An arginine on one strand of the target, a DUF951 domain-containing protein from the Terrabacteria group, stood out at the binding site: all three VH loops of the starting antibody Fv reached it.

Target sequence: MIAKFNVGDIVQLKKGHPCGENRWEIMRTGADIKIRCTGCDRQVWIARMEFNRRVKKVLSSVESNEK

Starting Fv: VH: EVQLVQSGAEVKKPGSSVKVSCKASGGTFSFIQVSWVRQAPGQGLEWMGVIFHFDGKTNYAQKFQGRVTITADESTSTAYMELSSLRSEDTAVYYCARRDIRRGRRDRAYYWGQGTLVTVSS VL: NFMLTQPHSVSESPGKTVTISCTRSSGSIGDNFVQWYQQRPGSAPTTVIYDDNKRPSGVPDRFSGSIDSSSNSASLTISGLKTEDEADYYCQSSDSNLGHMVFGGGTKLTVL

The two are predicted to dock like this:
């Protein structure tokens, strides 16, 4: 099953970031996913398949928070 | 618009503690990050620490490790910063800076409280 | 851990354009988003740029931010300078290893 991720979604990964935050904003989607740490603003590119394996859950979806 | 209202100015003696509050309105507290930043007279901005409301984790600047405690109360939308073992060098304006990490239609800009002057003198 | 270096002061005439630099000492400036704060005397800081180049609501579009990877720096540009733009300006980024906000030393802008 292919997970759907939208730009602006907030996700939690299986392992936290050293800065103490584990909420990531999806900045771009495609073959690679660009995410930013909401704690330290680190920008990271991850291959889509690797990202799919690392995602623990979606905390905030664009559709559920849209207008 | 997010508004942050901090507690009033305080005068403290060396060796005592101070606890500054920062009450937020307008936003969901569960996606809020609150940093504490101080500014000594005539000086720049100095980061003290942050609380992540996702799980209540804190992260402190090494300079303040062991002297600073940052907490939050979700029911009142209030964050607190307590600094112990005060010295004259701790005289500064203390600011809270808040960012809402949840995607909405708005930005991820930090919004700043008005500041709390803490004066440490004999 | 890295430092952000800003010029101590800059000045320019009303109506002109000024650029304030913010140079990161180690690691890439592009690794962590940069914010810019304006602080008028006696007042709390206010955000004029976030996420490198975005403006909060209410900030005029004569304020702009940019990143230059080749000089490892961020810049705040203020065009059409007004006397009310006289303030201290701070850049800020974050250190991913320590989770710390890192502030530049501040730049005093004088509008002559």
């Amino acid at each position: 099953m292919i997970a759907k991720f939208n730009v602006g979604d907030i996700v939690q990964l299986k392992k936290g970031h050293p800065c103490g935050e584990n909420r990531w904003e999806i900045m771009r989607t495609g073959a690679d996913i660009k995410i930013r740490c909401t704690g330290c603003d680190r920008q990271v590119w991850i291959a889509r398949m690797e990202f799919n394996r690392r995602v623990k859950k979606v905390l905030s979806s664009v559709e559920s928070n849209e207008k | 618009e997010v508004q942050l209202v901090q507690s009033g100015a305080e005068v403290k003696k060396p060796g005592s503690s101070v606890k500054v509050s920062c009450k937020a309105s307008g936003g969901t507290f569960s996606f809020i990050q609150v940093s504490w930043v101080r500014q000594a007279p005539g000086q720049g901005l100095e980061w003290m620490g942050v609380i992540f409301h996702f799980d209540g984790k804190t992260n402190y600047a090494q300079k303040f490790q062991g002297r600073v405690t940052i907490t939050a109360d979700e029911s009142t939308s209030t964050a607190y910063m307590e600094l112990s073992s005060l010295r004259s060098e701790d005289t500064a304006v203390y600011y809270c800076a808040r960012r809402d990490i949840r995607r909405g239609r708005r930005d991820r800009a930090y919004y700043w409280g008005q500041g709390t002057l803490v004066t440490v003198s004999s | 851990n890295f430092m952000l270096t800003q010029p101590h002061s800059v000045s320019e005439s009303p109506g002109k354009t000024v650029t304030i630099s913010c140079t990161r000492s180690s690691g890439s400036i592009g690794d962590n988003f940069v914010q810019w704060y304006q602080q008028r005397p006696g007042s709390a800081p206010t955000t004029v740029i976030y996420d490198d180049n975005k403006r909060p609501s209410g900030v005029p579009d004569r304020f702009s931010g940019s990143i230059d990877s080749s000089s490892n720096s961020a810049s705040l540009t203020i065009s059409g300078l007004k006397t009310e733009d006289e303030a201290d300006y701070y850049c800020q980024s974050s250190d991913s290893n320590l989770g710390h906000m890192v502030f530049g030393g501040g730049t005093k802008l004088t509008v002559l």

Numbering runs sequentially along each chain, not by an antibody scheme. That arginine was target Arg23, while VL lay mainly against target Cys40 to Gln43. All structures and binding effects described here were predicted by computer, not measured in a laboratory. Each mutant was compared with the reference, the best design so far, initially the starting Fv.

## Mutant 1: VH R99N

VH R99N was predicted to be harmful. In CDR-H3, Arg99 had formed a salt bridge with target Asp41 and a hydrogen bond to the Thr38 backbone, despite lying near target Arg36. The mutant could not be placed reliably, but a short, neutral asparagine probably could not replace those interactions.

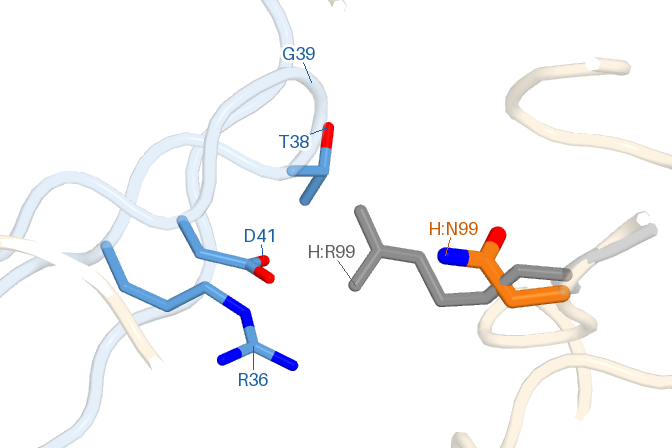
VH R99N laid onto the earlier pose, with the old side chain gray, the new one orange, and target Arg36, Thr38, Gly39 and Asp41 blue. Throughout, dashed lines are the polar contacts of just the one model drawn; the text counts only contacts that most of the models share.

## Mutant 2: VL D95I

With VL D95I, predicted affinity decreased sharply. Asp95 in CDR-L3 had only grazed target Cys40, and the mutant gave no dependable pose, so contacts did not explain the loss. The aspartate may have supported the loop's shape.

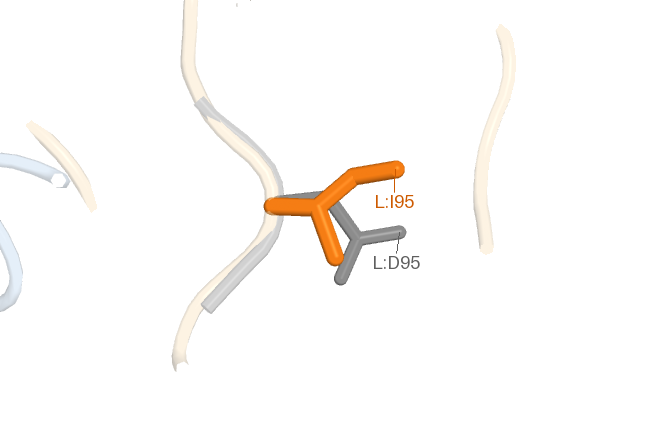
VL D95I, with no target residue near enough to draw.

## Mutant 3: VL G99H

VL G99H came out level in the prediction and was not kept. Gly99 in CDR-L3 had brushed target Cys19, whereas histidine found no lasting partner. Neighbouring VL His100 gained packing and a hydrogen bond with target Gly39, without evident benefit.

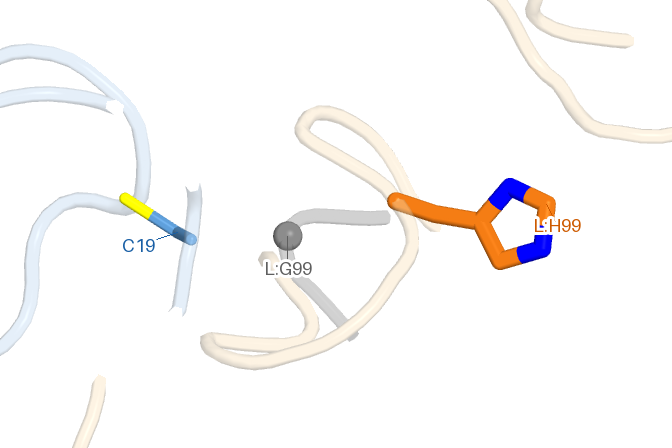
VL G99H beside target Cys19.

## Mutant 4: VH F54Y and VL D52G

Together, VH F54Y and VL D52G were predicted to be helpful, and this mutant became the reference. In CDR-H2, tyrosine still rested against target Arg23 but no longer against Leu59. In CDR-L2, glycine gave up a faint contact with target Gln43. Elsewhere, VH Arg103 and Arg105 gained salt bridges to target Asp9 and Glu63, respectively. This mutant alone could not show which change mattered.

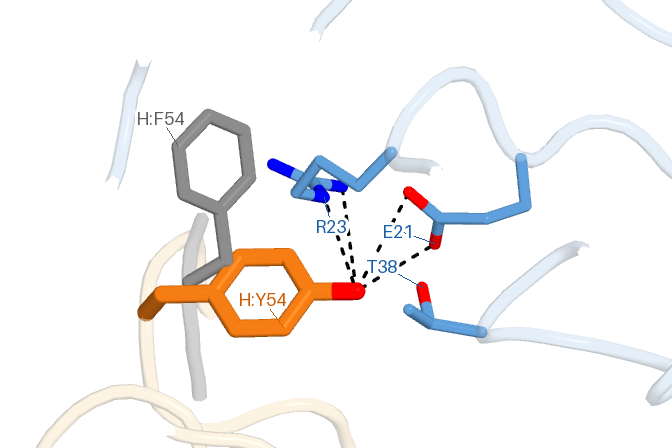
VH F54Y near target Glu21, Arg23 and Thr38, with the old binder laid onto the new pose.

## Mutant 5: VH D100G and VL F33Y

The pair VH D100G and VL F33Y came out far behind in the prediction. VH Asp100 had made no stable target contact, while VL Phe33 had nestled among target Met27, Arg36, Asp41 and Gln43. No trustworthy pose emerged. The added hydroxyl may have crowded that patch, or glycine may have loosened CDR-H3.

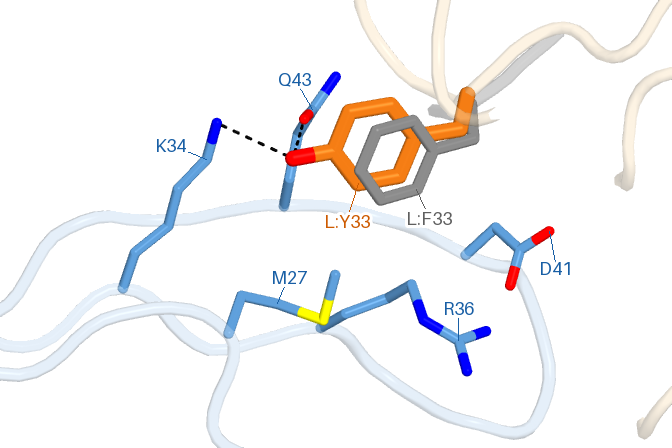
VL F33Y with target Met27, Lys34, Arg36, Asp41 and Gln43.

## Mutant 6: VH Y54F

The reversal VH Y54F was predicted to be harmless, and the reference kept its tyrosine. Either ring lay against target Arg23, and the bridge from VH Arg105 to target Glu63 disappeared at no apparent cost. The hydroxyl thus seemed dispensable, pointing to VL D52G as the likelier source of the earlier gain.

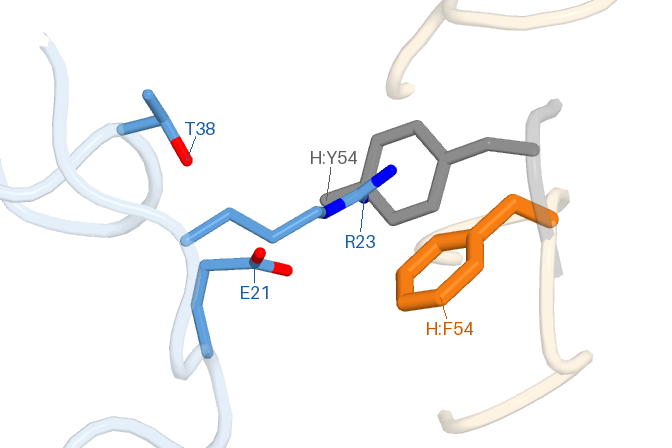
VH Y54F beside target Glu21, Arg23 and Thr38.

## Mutant 7: VL N32S

Predicted affinity decreased with VL N32S. Serine preserved the hydrogen bond to the target Cys40 backbone and added packing against Asp41. However, amid other gains and losses, adjacent VL Asp31 stopped packing against target Arg42. Asparagine may have seated CDR-L1 better.

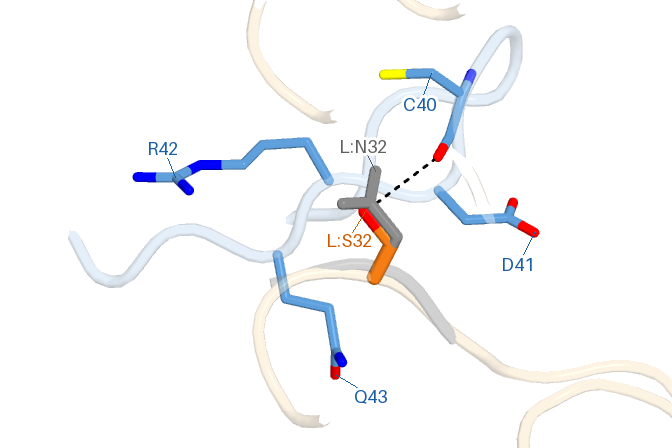
VL N32S with target Cys40, Asp41, Arg42 and Gln43.

## Mutant 8: VH F31S

VH F31S left predicted affinity about unchanged and was not adopted. In the reference, this CDR-H1 phenylalanine had only skimmed target Leu59, and serine was equally peripheral at Arg23. Other contacts shifted, including loss of the backbone hydrogen bond between VL Ser96 and target Cys19, with little net effect.

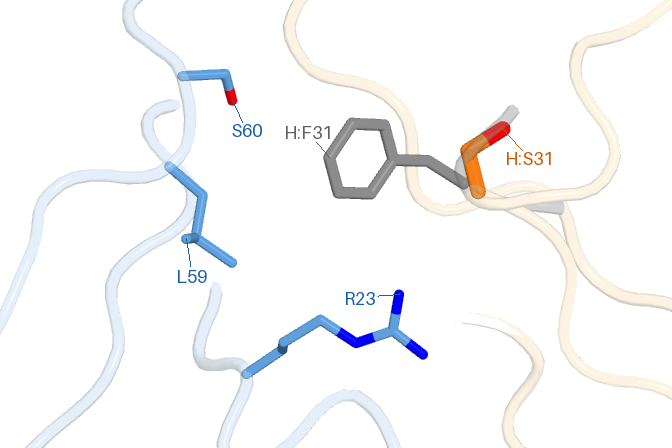
VH F31S near target Arg23, Leu59 and Ser60.

## Mutant 9: VH D55Y

Predicted affinity increased with VH D55Y, which was carried into the reference. Asp55 in CDR-H2 had formed a salt bridge with target Arg23. Tyrosine instead lay across target Glu21, Asn22 and Arg23, hydrogen-bonding to Gln12 and the Asn22 backbone. VH Ser30 and Gln33 also gained hydrogen bonds to target Arg23 and Glu21, respectively. A broad ring with a polar tip apparently offered more than the charge pair, perhaps also sparing repulsion from Glu21.

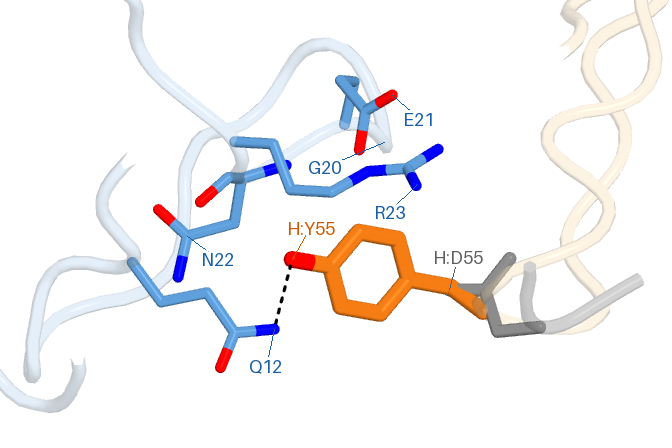
VH D55Y with target Gln12, Gly20, Glu21, Asn22 and Arg23, the old binder laid onto the new pose.

## Mutant 10: VL S96P

VL S96P fell behind in the prediction. Proline retained serine's backbone hydrogen bond with target Cys19 and added packing against Cys40, so the contacts offered no explanation. Its rigid ring may have strained CDR-L3.

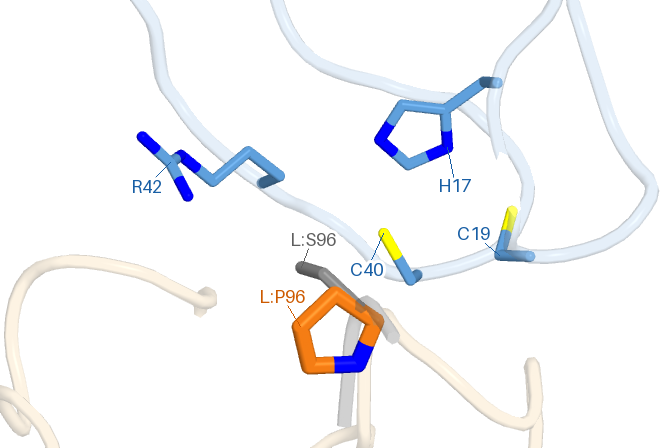
VL S96P near target His17, Cys19, Cys40 and Arg42.

## Mutant 11: VH K57N and VH I101K

Combining VH K57N with VH I101K was predicted to be very harmful. At position 57, packing against target Gly20 gave way to a hydrogen bond with its backbone. Ile101 had pressed against target Arg23 and Thr38, whereas lysine merely brushed Ile10. VH Ser30 and Gln33 also lost hydrogen bonds. A positive charge plausibly suited the surroundings of Arg23 poorly, although neither change was tested alone.

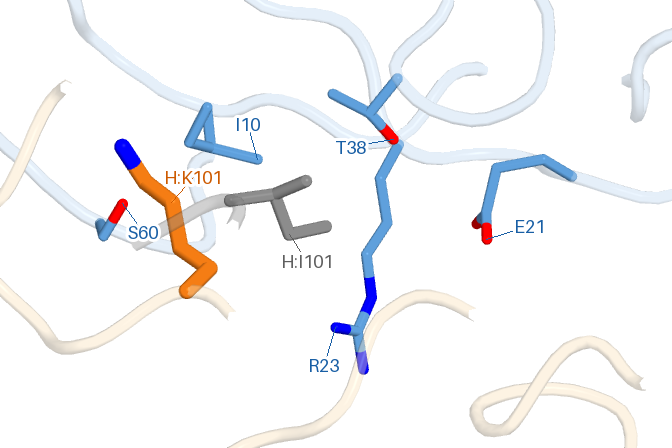
VH I101K with target Ile10, Glu21, Arg23, Thr38 and Ser60.

## Mutant 12: VL S96G

VL S96G caused a large decrease in predicted affinity. Glycine touched target Cys19 and Cys40 only lightly, the backbone hydrogen bond vanished, and contacts rearranged in both chains. That bond was unlikely to be the whole story, since mutant 8 had lost it harmlessly and proline had kept it. Serine may have favored a loop shape that neither flexible glycine nor rigid proline reproduced.

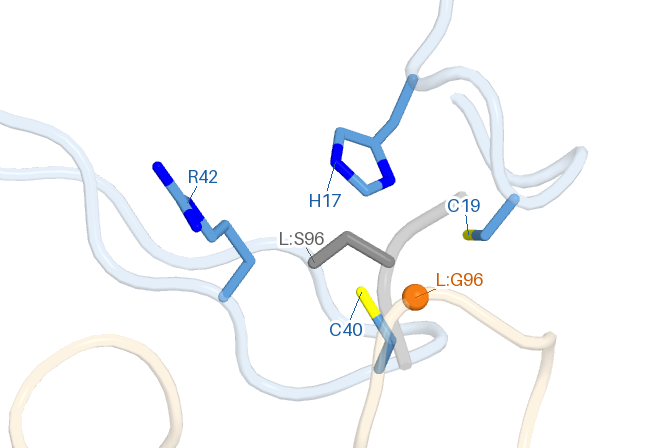
VL S96G near target His17, Cys19, Cys40 and Arg42.

## Mutant 13: VH K57L and VH I101N

The mutant carrying VH K57L and VH I101N trailed far behind in the prediction. Its placement was too uncertain to show what became of the packing against target Gly20, Arg23 and Thr38. Polar asparagine may have substituted poorly for isoleucine, but position 57 had again changed too.

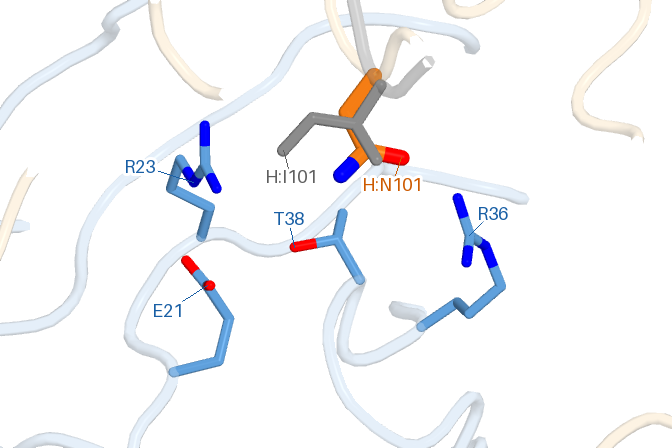
VH I101N with target Glu21, Arg23, Arg36 and Thr38.

## Mutant 14: VL F33G

VL F33G was predicted to be strongly harmful. Removing the ring erased packing against target Met27 and Arg36 and left only glancing contact with Asp41 and Gln43. The backbone hydrogen bond to Asp41 went too, as did that from VL Gly30 to Gln43. Phenylalanine probably both covered this patch and positioned CDR-L1.

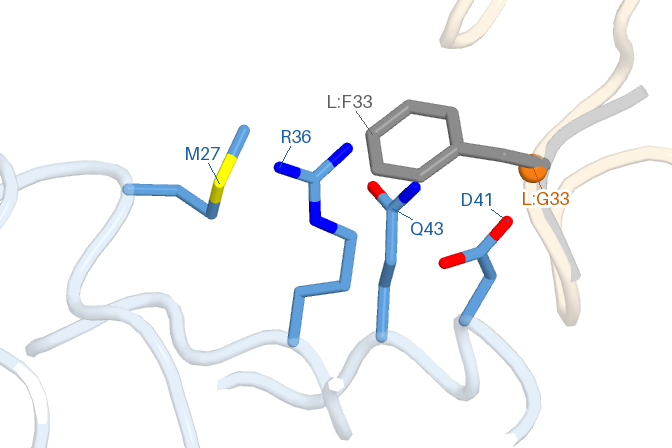
VL F33G with target Met27, Arg36, Asp41 and Gln43.

## Mutant 15: VH I101Y and VH R108E

With VH I101Y and VH R108E, predicted affinity decreased steeply. Tyrosine kept contact with target Thr38 but lost Arg23. Arg108 had paired with target Glu25 while lying near Arg36; glutamate paired with Arg36 but faced Glu25, exchanging one repulsion for another. VL Gln35 also lost its hydrogen bond to target Asp41. Either change, or both, could have been responsible.

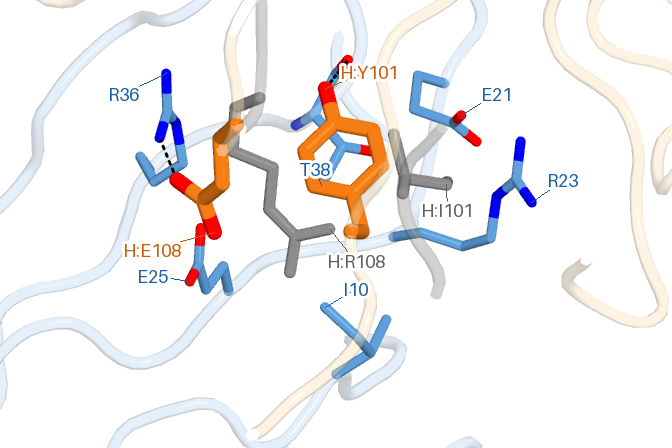
VH I101Y and R108E with target Ile10, Glu21, Arg23, Glu25, Arg36 and Thr38.

## The resulting design

The best design was mutant 9, carrying VH F54Y, VH D55Y and VL D52G. It came out far ahead of the start in the prediction, with moderate confidence in its modelled interface.

Final Fv: VH: EVQLVQSGAEVKKPGSSVKVSCKASGGTFSFIQVSWVRQAPGQGLEWMGVIFHYYGKTNYAQKFQGRVTITADESTSTAYMELSSLRSEDTAVYYCARRDIRRGRRDRAYYWGQGTLVTVSS VL: NFMLTQPHSVSESPGKTVTISCTRSSGSIGDNFVQWYQQRPGSAPTTVIYDGNKRPSGVPDRFSGSIDSSSNSASLTISGLKTEDEADYYCQSSDSNLGHMVFGGGTKLTVL

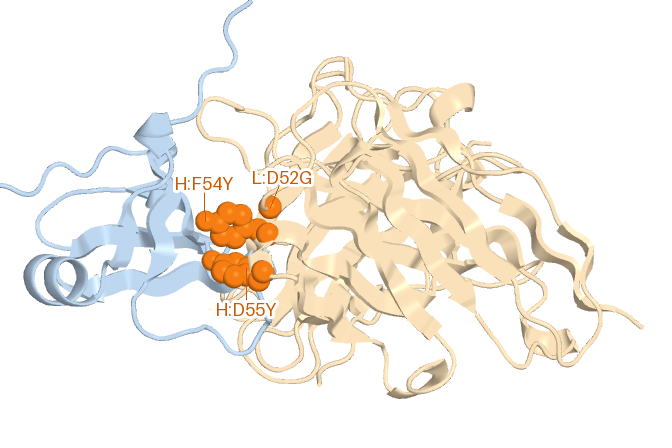
The final complex, with the target pale blue, the binder pale orange and side chains that differ from the start as orange spheres.

Around target Arg23, the predictions favored tyrosine at VH 55 and either phenylalanine or tyrosine at VH 54. They also favored keeping nonpolar VH Ile101, although it was only ever replaced alongside VH Lys57 or Arg108. Around target Asp41, they favored a long, positive arginine at VH 99, a phenylalanine ring at VL 33 and asparagine at VL 32, with glycine probably preferable to aspartate at VL 52.

VH 31 and VL 99 tolerated the changes tried. The changes to avoid, by these predictions, were stripping the VL Phe33 ring, giving up the VH Arg99 salt bridge, and disturbing CDR-L3 at Asp95 or Ser96, which mattered more than their sparse contacts suggested.